Antibody side chains at a charged site on ComEA

The site on competence protein ComEA from Piscirickettsiaceae posed a problem of mixed chemistry. Lysines lay near acidic residues, with nonpolar side chains and a glycine-rich loop among them, so a binder had to accommodate both signs of charge as well as exposed backbone.

The target sequence, possibly a single domain of the protein, was: MSLVTLLSLVSFSSFAGSVNVNTASVEDIASSLSGIGPSKAQAIYDYCRANKCKKAEDLLAIKGIGEKTLEKIKGDLIFSAKK

The starting antibody Fv was: VH: EVQLVESGGGLVQPGGSLRLSCAASGFTFGNAWFHWVRQAPGKGLEWIGEILPILDLTNVHEKFKDRFTISVDKAKNSAYLQMNSLRAEDTAVYYCTRLYFDDEEDAIHDVWGQGTLVTVSS VL: DIQLTQSPSSLSASVGDRVTITCRASESISGSYINFFQWYQQKPGKAPKLLIYAASSLQSGVPSRFSGSGSGTDFTLTISSLQPEDFATYYCQQYGDYLTFGQGTKLEIK

Folding the sequences together gives this model.
Amino acid sequence: MSLVTLLSLVSFSSFAGSVNVNTASVEDIASSLSGIGPSKAQAIYDYCRANKCKKAEDLLAIKGIGEKTLEKIKGDLIFSAKK
Amino acid sequence: EVQLVESGGGLVQPGGSLRLSCAASGFTFGNAWFHWVRQAPGKGLEWIGEILPILDLTNVHEKFKDRFTISVDKAKNSAYLQMNSLRAEDTAVYYCTRLYFDDEEDAIHDVWGQGTLVTVSS
Amino acid sequence: DIQLTQSPSSLSASVGDRVTITCRASESISGSYINFFQWYQQKPGKAPKLLIYAASSLQSGVPSRFSGSGSGTDFTLTISSLQPEDFATYYCQQYGDYLTFGQGTKLEIK
């Protein structure tokens, strides 16, 4: 394995945020967000598909996501829409 | 202590307008859903609509959309129900209520105001 | 829209009776949405008082003779031994998908 390949892998290790809630599967949302089980992950998925999510606070519209949960997960949220 | 106080009720003629207020105290306004619910004399509870103040997200039941508007003033820690084109069938006690589900305790916290009477009569 | 239909609309009962009130939802209430299914008690001139939340959880300060059960479309409120202060109107409610009340069940003394 070349040194360039190792440096490329290090470059890809910049993981700001874990999951795009507008495009990810329910399973990926659940596995990427601490304290989010299948039911809450389904709710996030459904909401962000219907109402493109743009910021962490948008998830408070989901009547199972409170501010305590949001503070735990907001660092792992990505909102960029695919083009 | 969380409290809600409705005000602005009274006697109004058909076709008139009235603005109800729901003043909140004992918490930071914005992180829970607020609902307007009414009850006509001798009748059941009827949902009018809701607001989530932090998002300024408002949903009004289709029955009322053309005459009723829900709003919030975060600086005054208050929600409002604007009622226009009032009819006799709008005579009711109007409640506001805060519904908050604590997702760490799996517990609900609900608060109801005392209600304010609106009478639509000539 | 989830519609809630209560049965019966009214009933008469005696102190000490076991009372059962049912609520049927027009759509299944499942998963986390059960957390937003509730039973209320209301006495004349008063705001509704929460009895049961999350279909089966007893609210703090509510007597243990009240219990709730059910899932999916069929929900039940039970009063195991009716007391004089229990004569009131009872409502089921959901607020996970907007907010809906049942039409109410008036419980009168026999």

Residues were numbered sequentially along each chain, without an antibody numbering scheme. All structures and binding effects here were computed, and only experiments could confirm them.

In the starting model, target Lys63 formed a salt bridge with heavy Glu50 and was flanked by heavy Trp33, light Phe36 and light Tyr95. Nonpolar side chains of CDR-H2 covered target Glu57, Asp58, Leu60 and Ala61, while acids in CDR-H3 paired with target Lys68 and Lys72. A script chose the swaps, and each variant was built on the best design so far and compared with it.

Heavy Asp103→His with light Tyr98→Glu made the antibody far less likely to bind, by the model. The aspartate had hydrogen-bonded to target Thr69 and the backbone of Gly66, whereas the tyrosine had only grazed target Lys63. The variant could not be placed reliably, so its contacts were unknown. Losing the aspartate's hydrogen bonds was a plausible cause, but the swaps were not tested separately. Both were dropped.

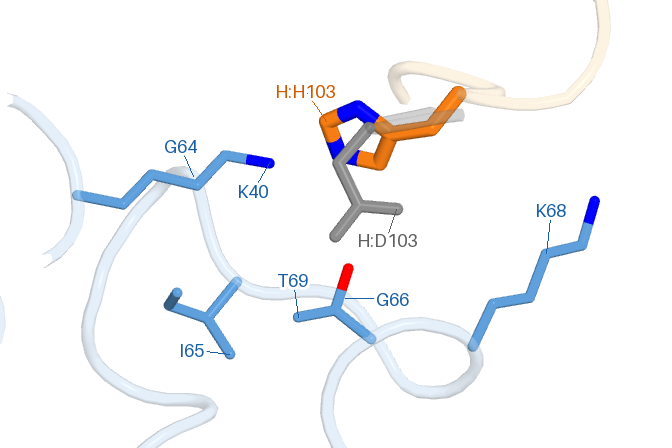
Heavy Asp103→His is laid onto the earlier pose, with the old side chain gray, the new one orange and target residues, including Gly66 and Thr69, blue. Each close-up shows one of several predicted models, with close polar atoms joined by dashes; the description keeps to bonds found in a majority of the models.

With heavy Leu55→Lys, in CDR-H2, predicted affinity fell. Leucine had rested against target Glu57 and Asp58. A positive charge might have seemed a natural partner for those acids, yet no dependable pose emerged. Perhaps leucine's compact hydrocarbon fitted their carbon stems better than a flexible, charged chain did. Leucine stayed.

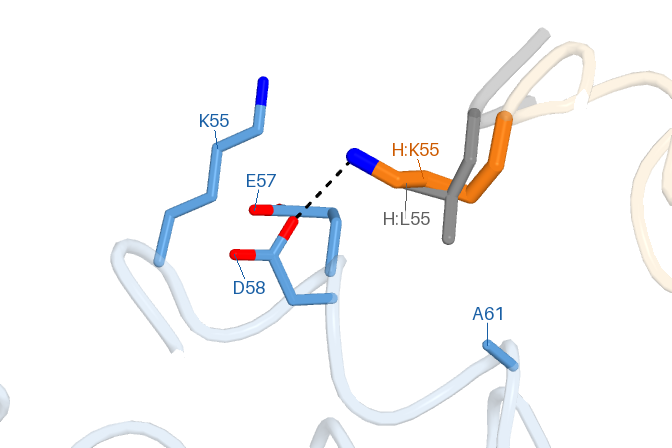
Heavy Leu55→Lys is shown with target Lys55, Glu57, Asp58 and Ala61.

Heavy Trp33→Glu was predicted to be very harmful. This CDR-H1 tryptophan had lain against target Ala61 and Lys63, and without it the model found no convincing arrangement. Although glutamate could in principle pair with lysine, it probably could not replace the broad ring surface, and the swap was rejected.

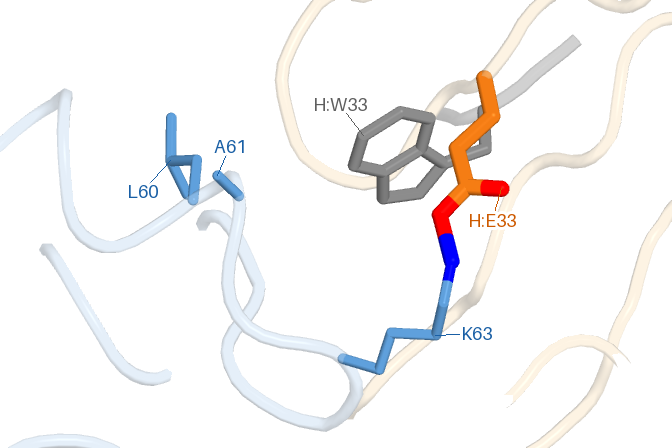
Heavy Trp33→Glu appears beside target Leu60, Ala61 and Lys63.

Light Ile34→Val together with light Tyr98→Thr raised predicted affinity. Position 34, in CDR-L1, had no lasting target contact before or after, and position 98, in CDR-L3, gave up its faint touch on target Lys63. Elsewhere, the backbone hydrogen bond to that lysine passed from light Tyr95 to light Gly96. Heavy Leu57 met target Ala61 and heavy Asp102 settled against target Lys68, while heavy Ile54 left target Leu60. The benefit seemed indirect and could not be assigned to either swap. This variant became the best design so far.

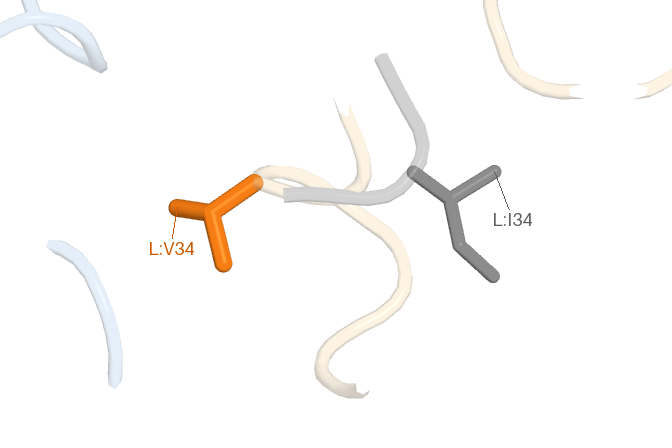
Light Ile34→Val is shown with the old binder laid onto the new pose and no target residue near enough to draw.

Predicted affinity dropped with heavy Glu50→Gln. The CDR-H2 salt bridge to target Lys63 dwindled to a marginal contact, and that lysine also lost heavy Trp33 and its hydrogen bond to light Gly96. Since glutamine has nearly the shape of glutamate but is neutral, the charge was probably what mattered. Glutamate was retained.

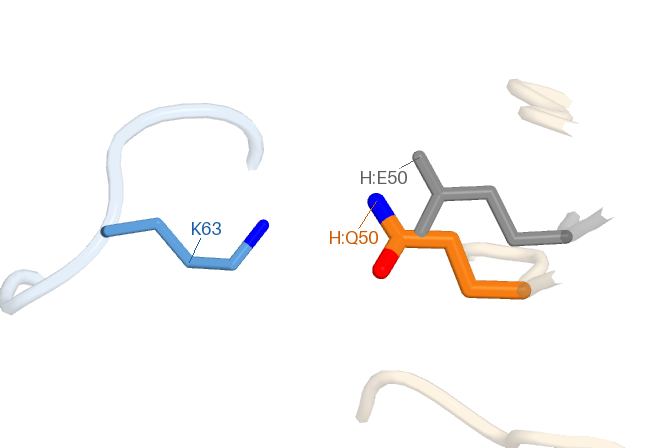
Heavy Glu50→Gln is drawn with target Lys63.

A variant combining heavy Asn31→Ile, Leu52→Tyr and Phe101→Tyr was much less likely to bind, according to the model. The asparagine had hydrogen-bonded to target Glu67, the leucine had touched target Leu60, and the phenylalanine had covered target Gly64. Isoleucine's side chain cannot hydrogen-bond, and both tyrosines added bulk and polarity. With all three heavy loops changed and no trustworthy pose, however, the cause remained open. None of the swaps was kept.

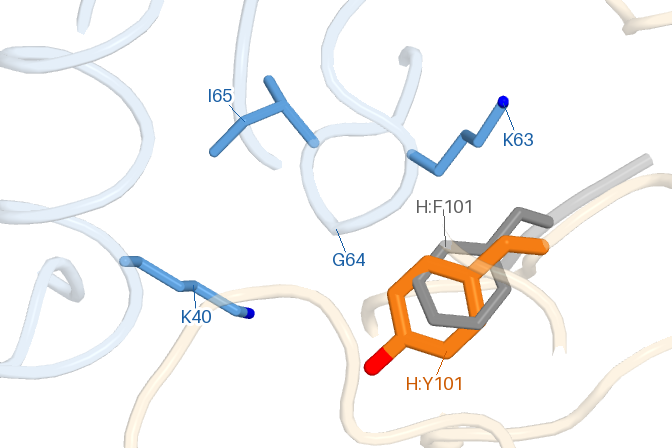
Heavy Phe101→Tyr is shown among target Lys40, Lys63, Gly64 and Ile65.

Light Phe36→Leu was predicted to be harmless but brought no gain. The CDR-L1 ring had contacted target Lys63 and Gly64, while leucine reached only Lys63, and some heavy-chain packing also lapsed. A smaller nonpolar group beside the lysine appeared sufficient, though phenylalanine remained in the design.

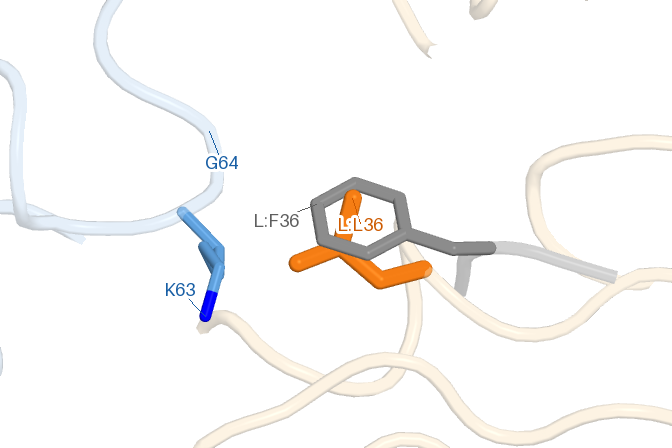
Light Phe36→Leu appears with target Lys63 and Gly64.

Heavy Trp33→Arg lowered predicted affinity. Arginine still lay along target Lys63 and exchanged the packing on target Ala61 for a hydrogen bond to its backbone. However, the salt bridge from heavy Glu50 to Lys63 disappeared, possibly because the new positive charge competed for the acid. Neither charged replacement had matched tryptophan, which suggested that its neutral, flat surface suited this spot, and it was kept.

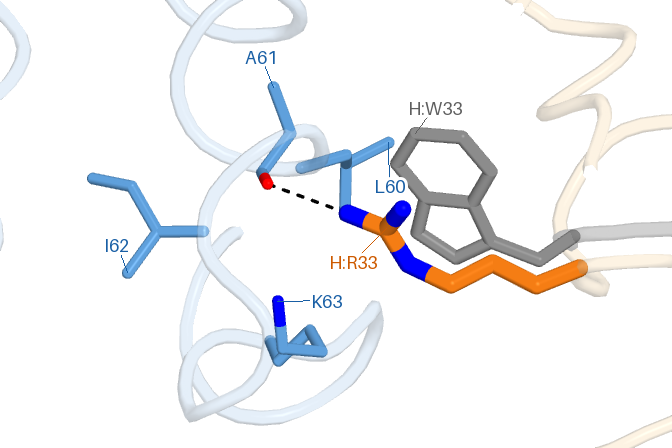
Heavy Trp33→Arg is shown against target Leu60, Ala61, Ile62 and Lys63.

The model rated heavy Phe101→Val as helpful. Where phenylalanine had simply leaned on target Gly64, valine made a hydrogen bond with it, backbone to backbone. Glycine leaves its main chain accessible, and the smaller, branched residue may have let CDR-H3 approach it more favorably. The gain came even though heavy Leu55 and Leu57 parted from target Ala61, and heavy Asp103 lost its packing on target Gly66. Valine was carried forward.

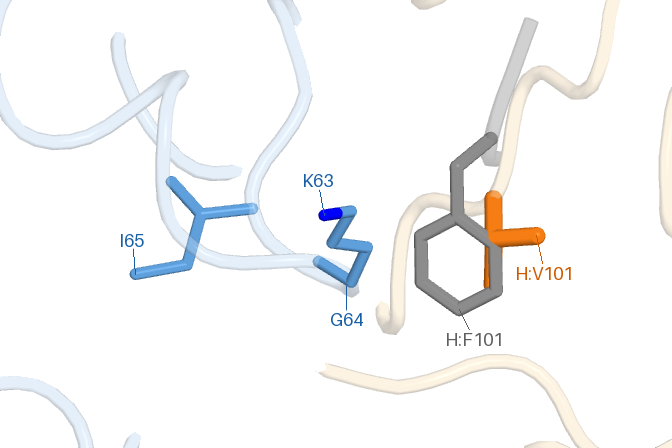
Heavy Phe101→Val is drawn beside target Lys63, Gly64 and Ile65.

Heavy Ala107→Ile left predicted affinity about where it was. Neither side chain at this CDR-H3 position engaged the target consistently. Heavy Leu55 and Leu57 regained target Ala61, and heavy Asn31 reached target Leu60, but the added packing brought no evident advantage. Alanine stayed.

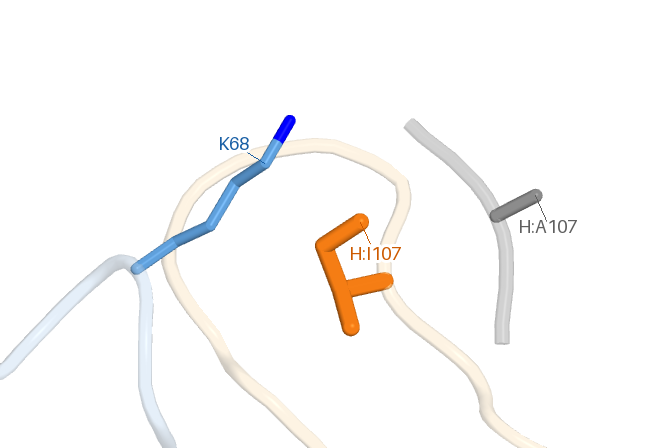
Heavy Ala107→Ile is shown near target Lys68, with the old binder laid onto the new pose.

After light Gly31→Asp, predicted affinity fell steeply. The CDR-L1 glycine had made no regular target contact, and aspartate merely brushed target Ser39, so the contacts did not explain the loss. The loop may have needed a backbone shape that glycine adopts more easily. The swap was discarded.

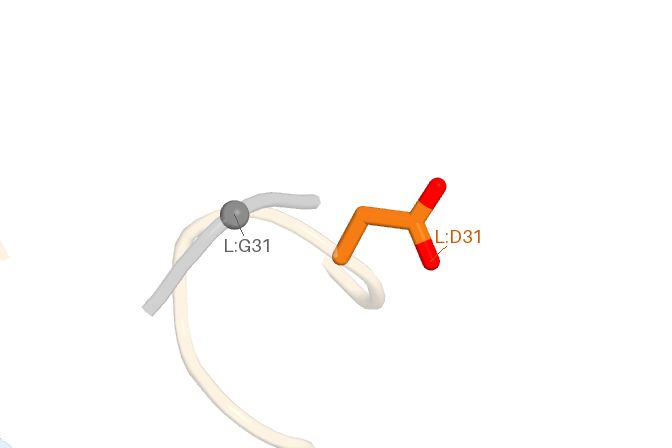
Light Gly31→Asp appears with the old binder laid onto the new pose and no target residue within drawing range.

Light Tyr33→Asp was about as likely to bind as the best design so far, by the model. The tyrosine's glancing contact with target Lys63 vanished, and aspartate found no stable partner. The pose also shifted, separating that lysine from heavy Trp33 and Glu50. Why these losses carried no clear cost was not apparent from the contacts. The swap was not adopted.

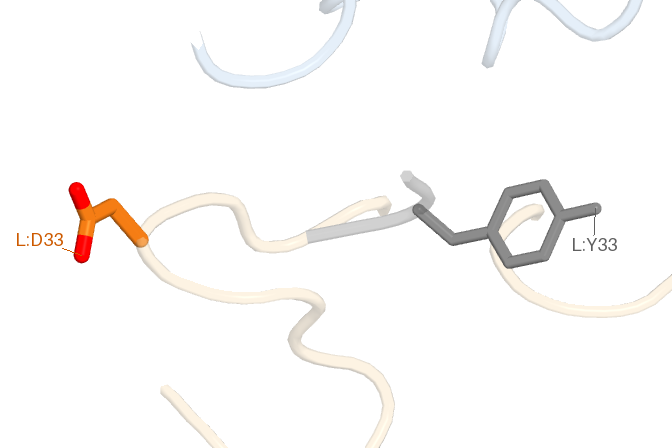
Light Tyr33→Asp is shown with the old binder overlaid on the new pose and no target residue close enough to include.

Heavy Glu105→Tyr, light Val34→Gly and light Leu99→Thr were together predicted to be helpful. The CDR-H3 glutamate had scarcely reached target Lys68, whereas tyrosine lay against Lys68, Thr69 and Lys72, consistent with an aromatic ring resting on the hydrocarbon parts of lysines. Light position 34 traded a slight touch on target Ser39 for one on Lys63, and light position 99 still had no persistent contact. Light Tyr33 gained packing on target Ser39 and heavy Glu104 on target Gly35, while heavy Asp102 and Glu104 stopped packing against target Lys68. The new tyrosine was the most visible change, but its share of the gain was not isolated. All three swaps were kept.

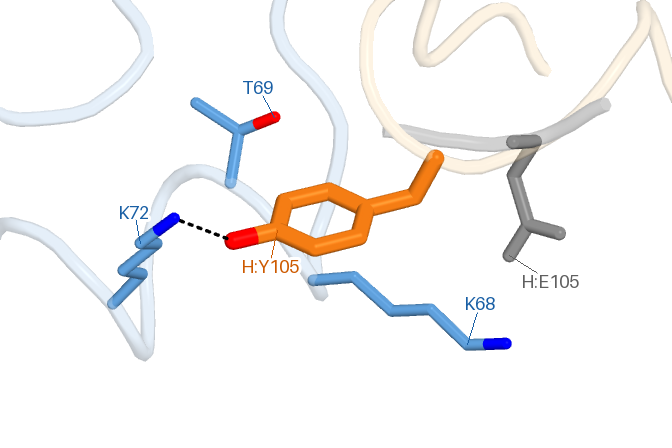
Heavy Glu105→Tyr is drawn with target Lys68, Thr69 and Lys72.

Heavy Leu55→Asp caused a large fall in predicted affinity. In place of leucine's packing on target Glu57 and Asp58, aspartate formed a salt bridge with target Lys55 but sat close to the like charge of Asp58. Farther away, heavy Asp102 gained a salt bridge to target Lys68, while heavy Tyr105 lost target Lys68 and Thr69. Repulsion and lost packing probably outweighed the new ion pairs. With both charges now disfavored here, leucine remained.

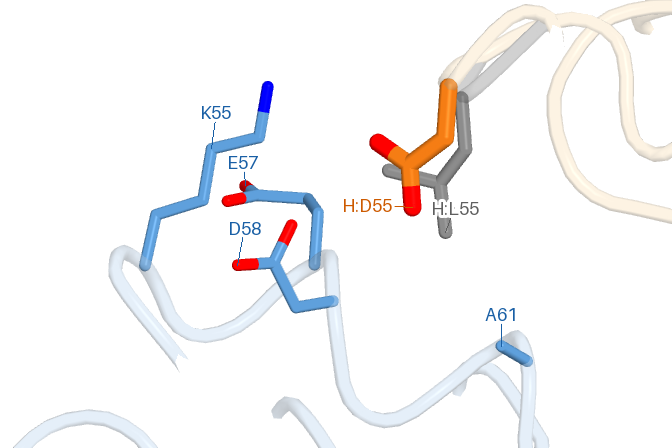
Heavy Leu55→Asp appears among target Lys55, Glu57, Asp58 and Ala61.

Heavy His109→Glu made binding more likely in the model. Neither residue, near the end of CDR-H3, held a contact with the target, so direct interactions offered no explanation. The added negative charge may have complemented the target's lysines at a distance, or influenced the shape of the loop. Glutamate was carried forward.

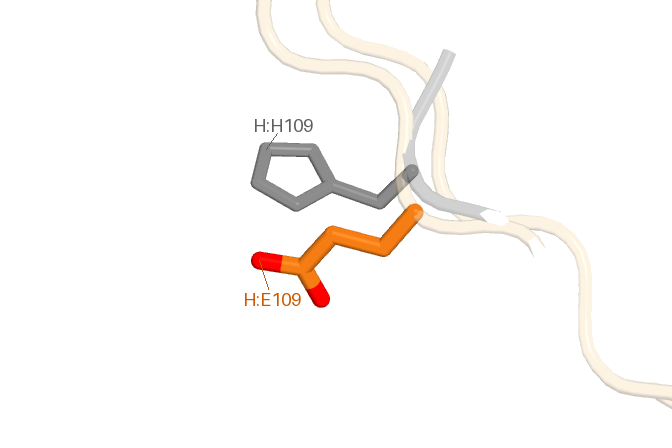
Heavy His109→Glu is shown with no target residue near enough to draw.

Heavy Tyr105→Arg was predicted to be severely harmful. Tyrosine had rested on target Lys68 and Thr69, but arginine found no settled contact, plausibly because the nearby lysines repelled it. Also lost were the packing of heavy Tyr100 on target Gly66, the salt bridge from heavy Glu104 to target Lys40, and the hydrogen bond from light Tyr33 to the backbone of target Gly64. Tyrosine was retained.

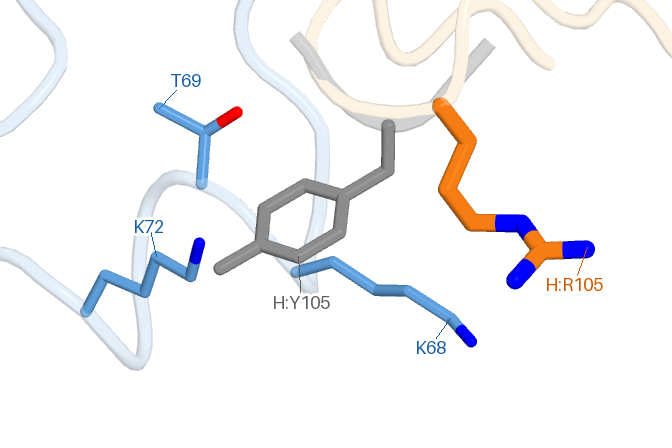
Heavy Tyr105→Arg is shown beside target Lys68, Thr69 and Lys72.

The best design overall carried heavy Phe101→Val, Glu105→Tyr and His109→Glu, with light Ile34→Gly (by way of valine), Tyr98→Thr and Leu99→Thr. By the model, it was far more likely to bind than the starting antibody, and its interface was predicted with confidence.

Its sequence was: VH: EVQLVESGGGLVQPGGSLRLSCAASGFTFGNAWFHWVRQAPGKGLEWIGEILPILDLTNVHEKFKDRFTISVDKAKNSAYLQMNSLRAEDTAVYYCTRLYVDDEYDAIEDVWGQGTLVTVSS VL: DIQLTQSPSSLSASVGDRVTITCRASESISGSYGNFFQWYQQKPGKAPKLLIYAASSLQSGVPSRFSGSGSGTDFTLTISSLQPEDFATYYCQQYGDTTTFGQGTKLEIK

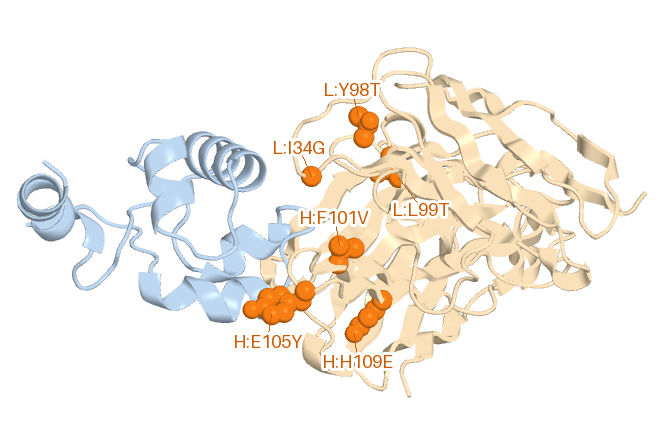
The whole final complex is shown with the target pale blue, the binder pale orange and the side chains that differ from the start as orange spheres.

Taken together, the predictions favored surrounding target Lys63 with an acid at heavy 50, tryptophan at heavy 33 and a nonpolar residue at light 36, where phenylalanine and leucine both served. Beside target Glu57 and Asp58 they favored leucine at heavy 55, with heavy Leu52 and Ile54 extending the nonpolar cover to target Leu60. In CDR-H3 they preferred valine to phenylalanine at heavy 101, against target Gly64, and tyrosine to arginine at heavy 105, against target Lys68 and Thr69. The acids between them supplied polar contacts in the final model: heavy Asp102 hydrogen-bonded to the backbone of target Lys68 and Thr69, heavy Asp103 paired with target Lys40, and heavy Glu104 with target Lys40 and Lys72. Away from direct contact, glutamate at heavy 109 and glycine at light 31 were favored. The changes to avoid, by these predictions, were a charge of either sign at heavy 33 or 55, neutralizing heavy 50, arginine at heavy 105 and aspartate at light 31.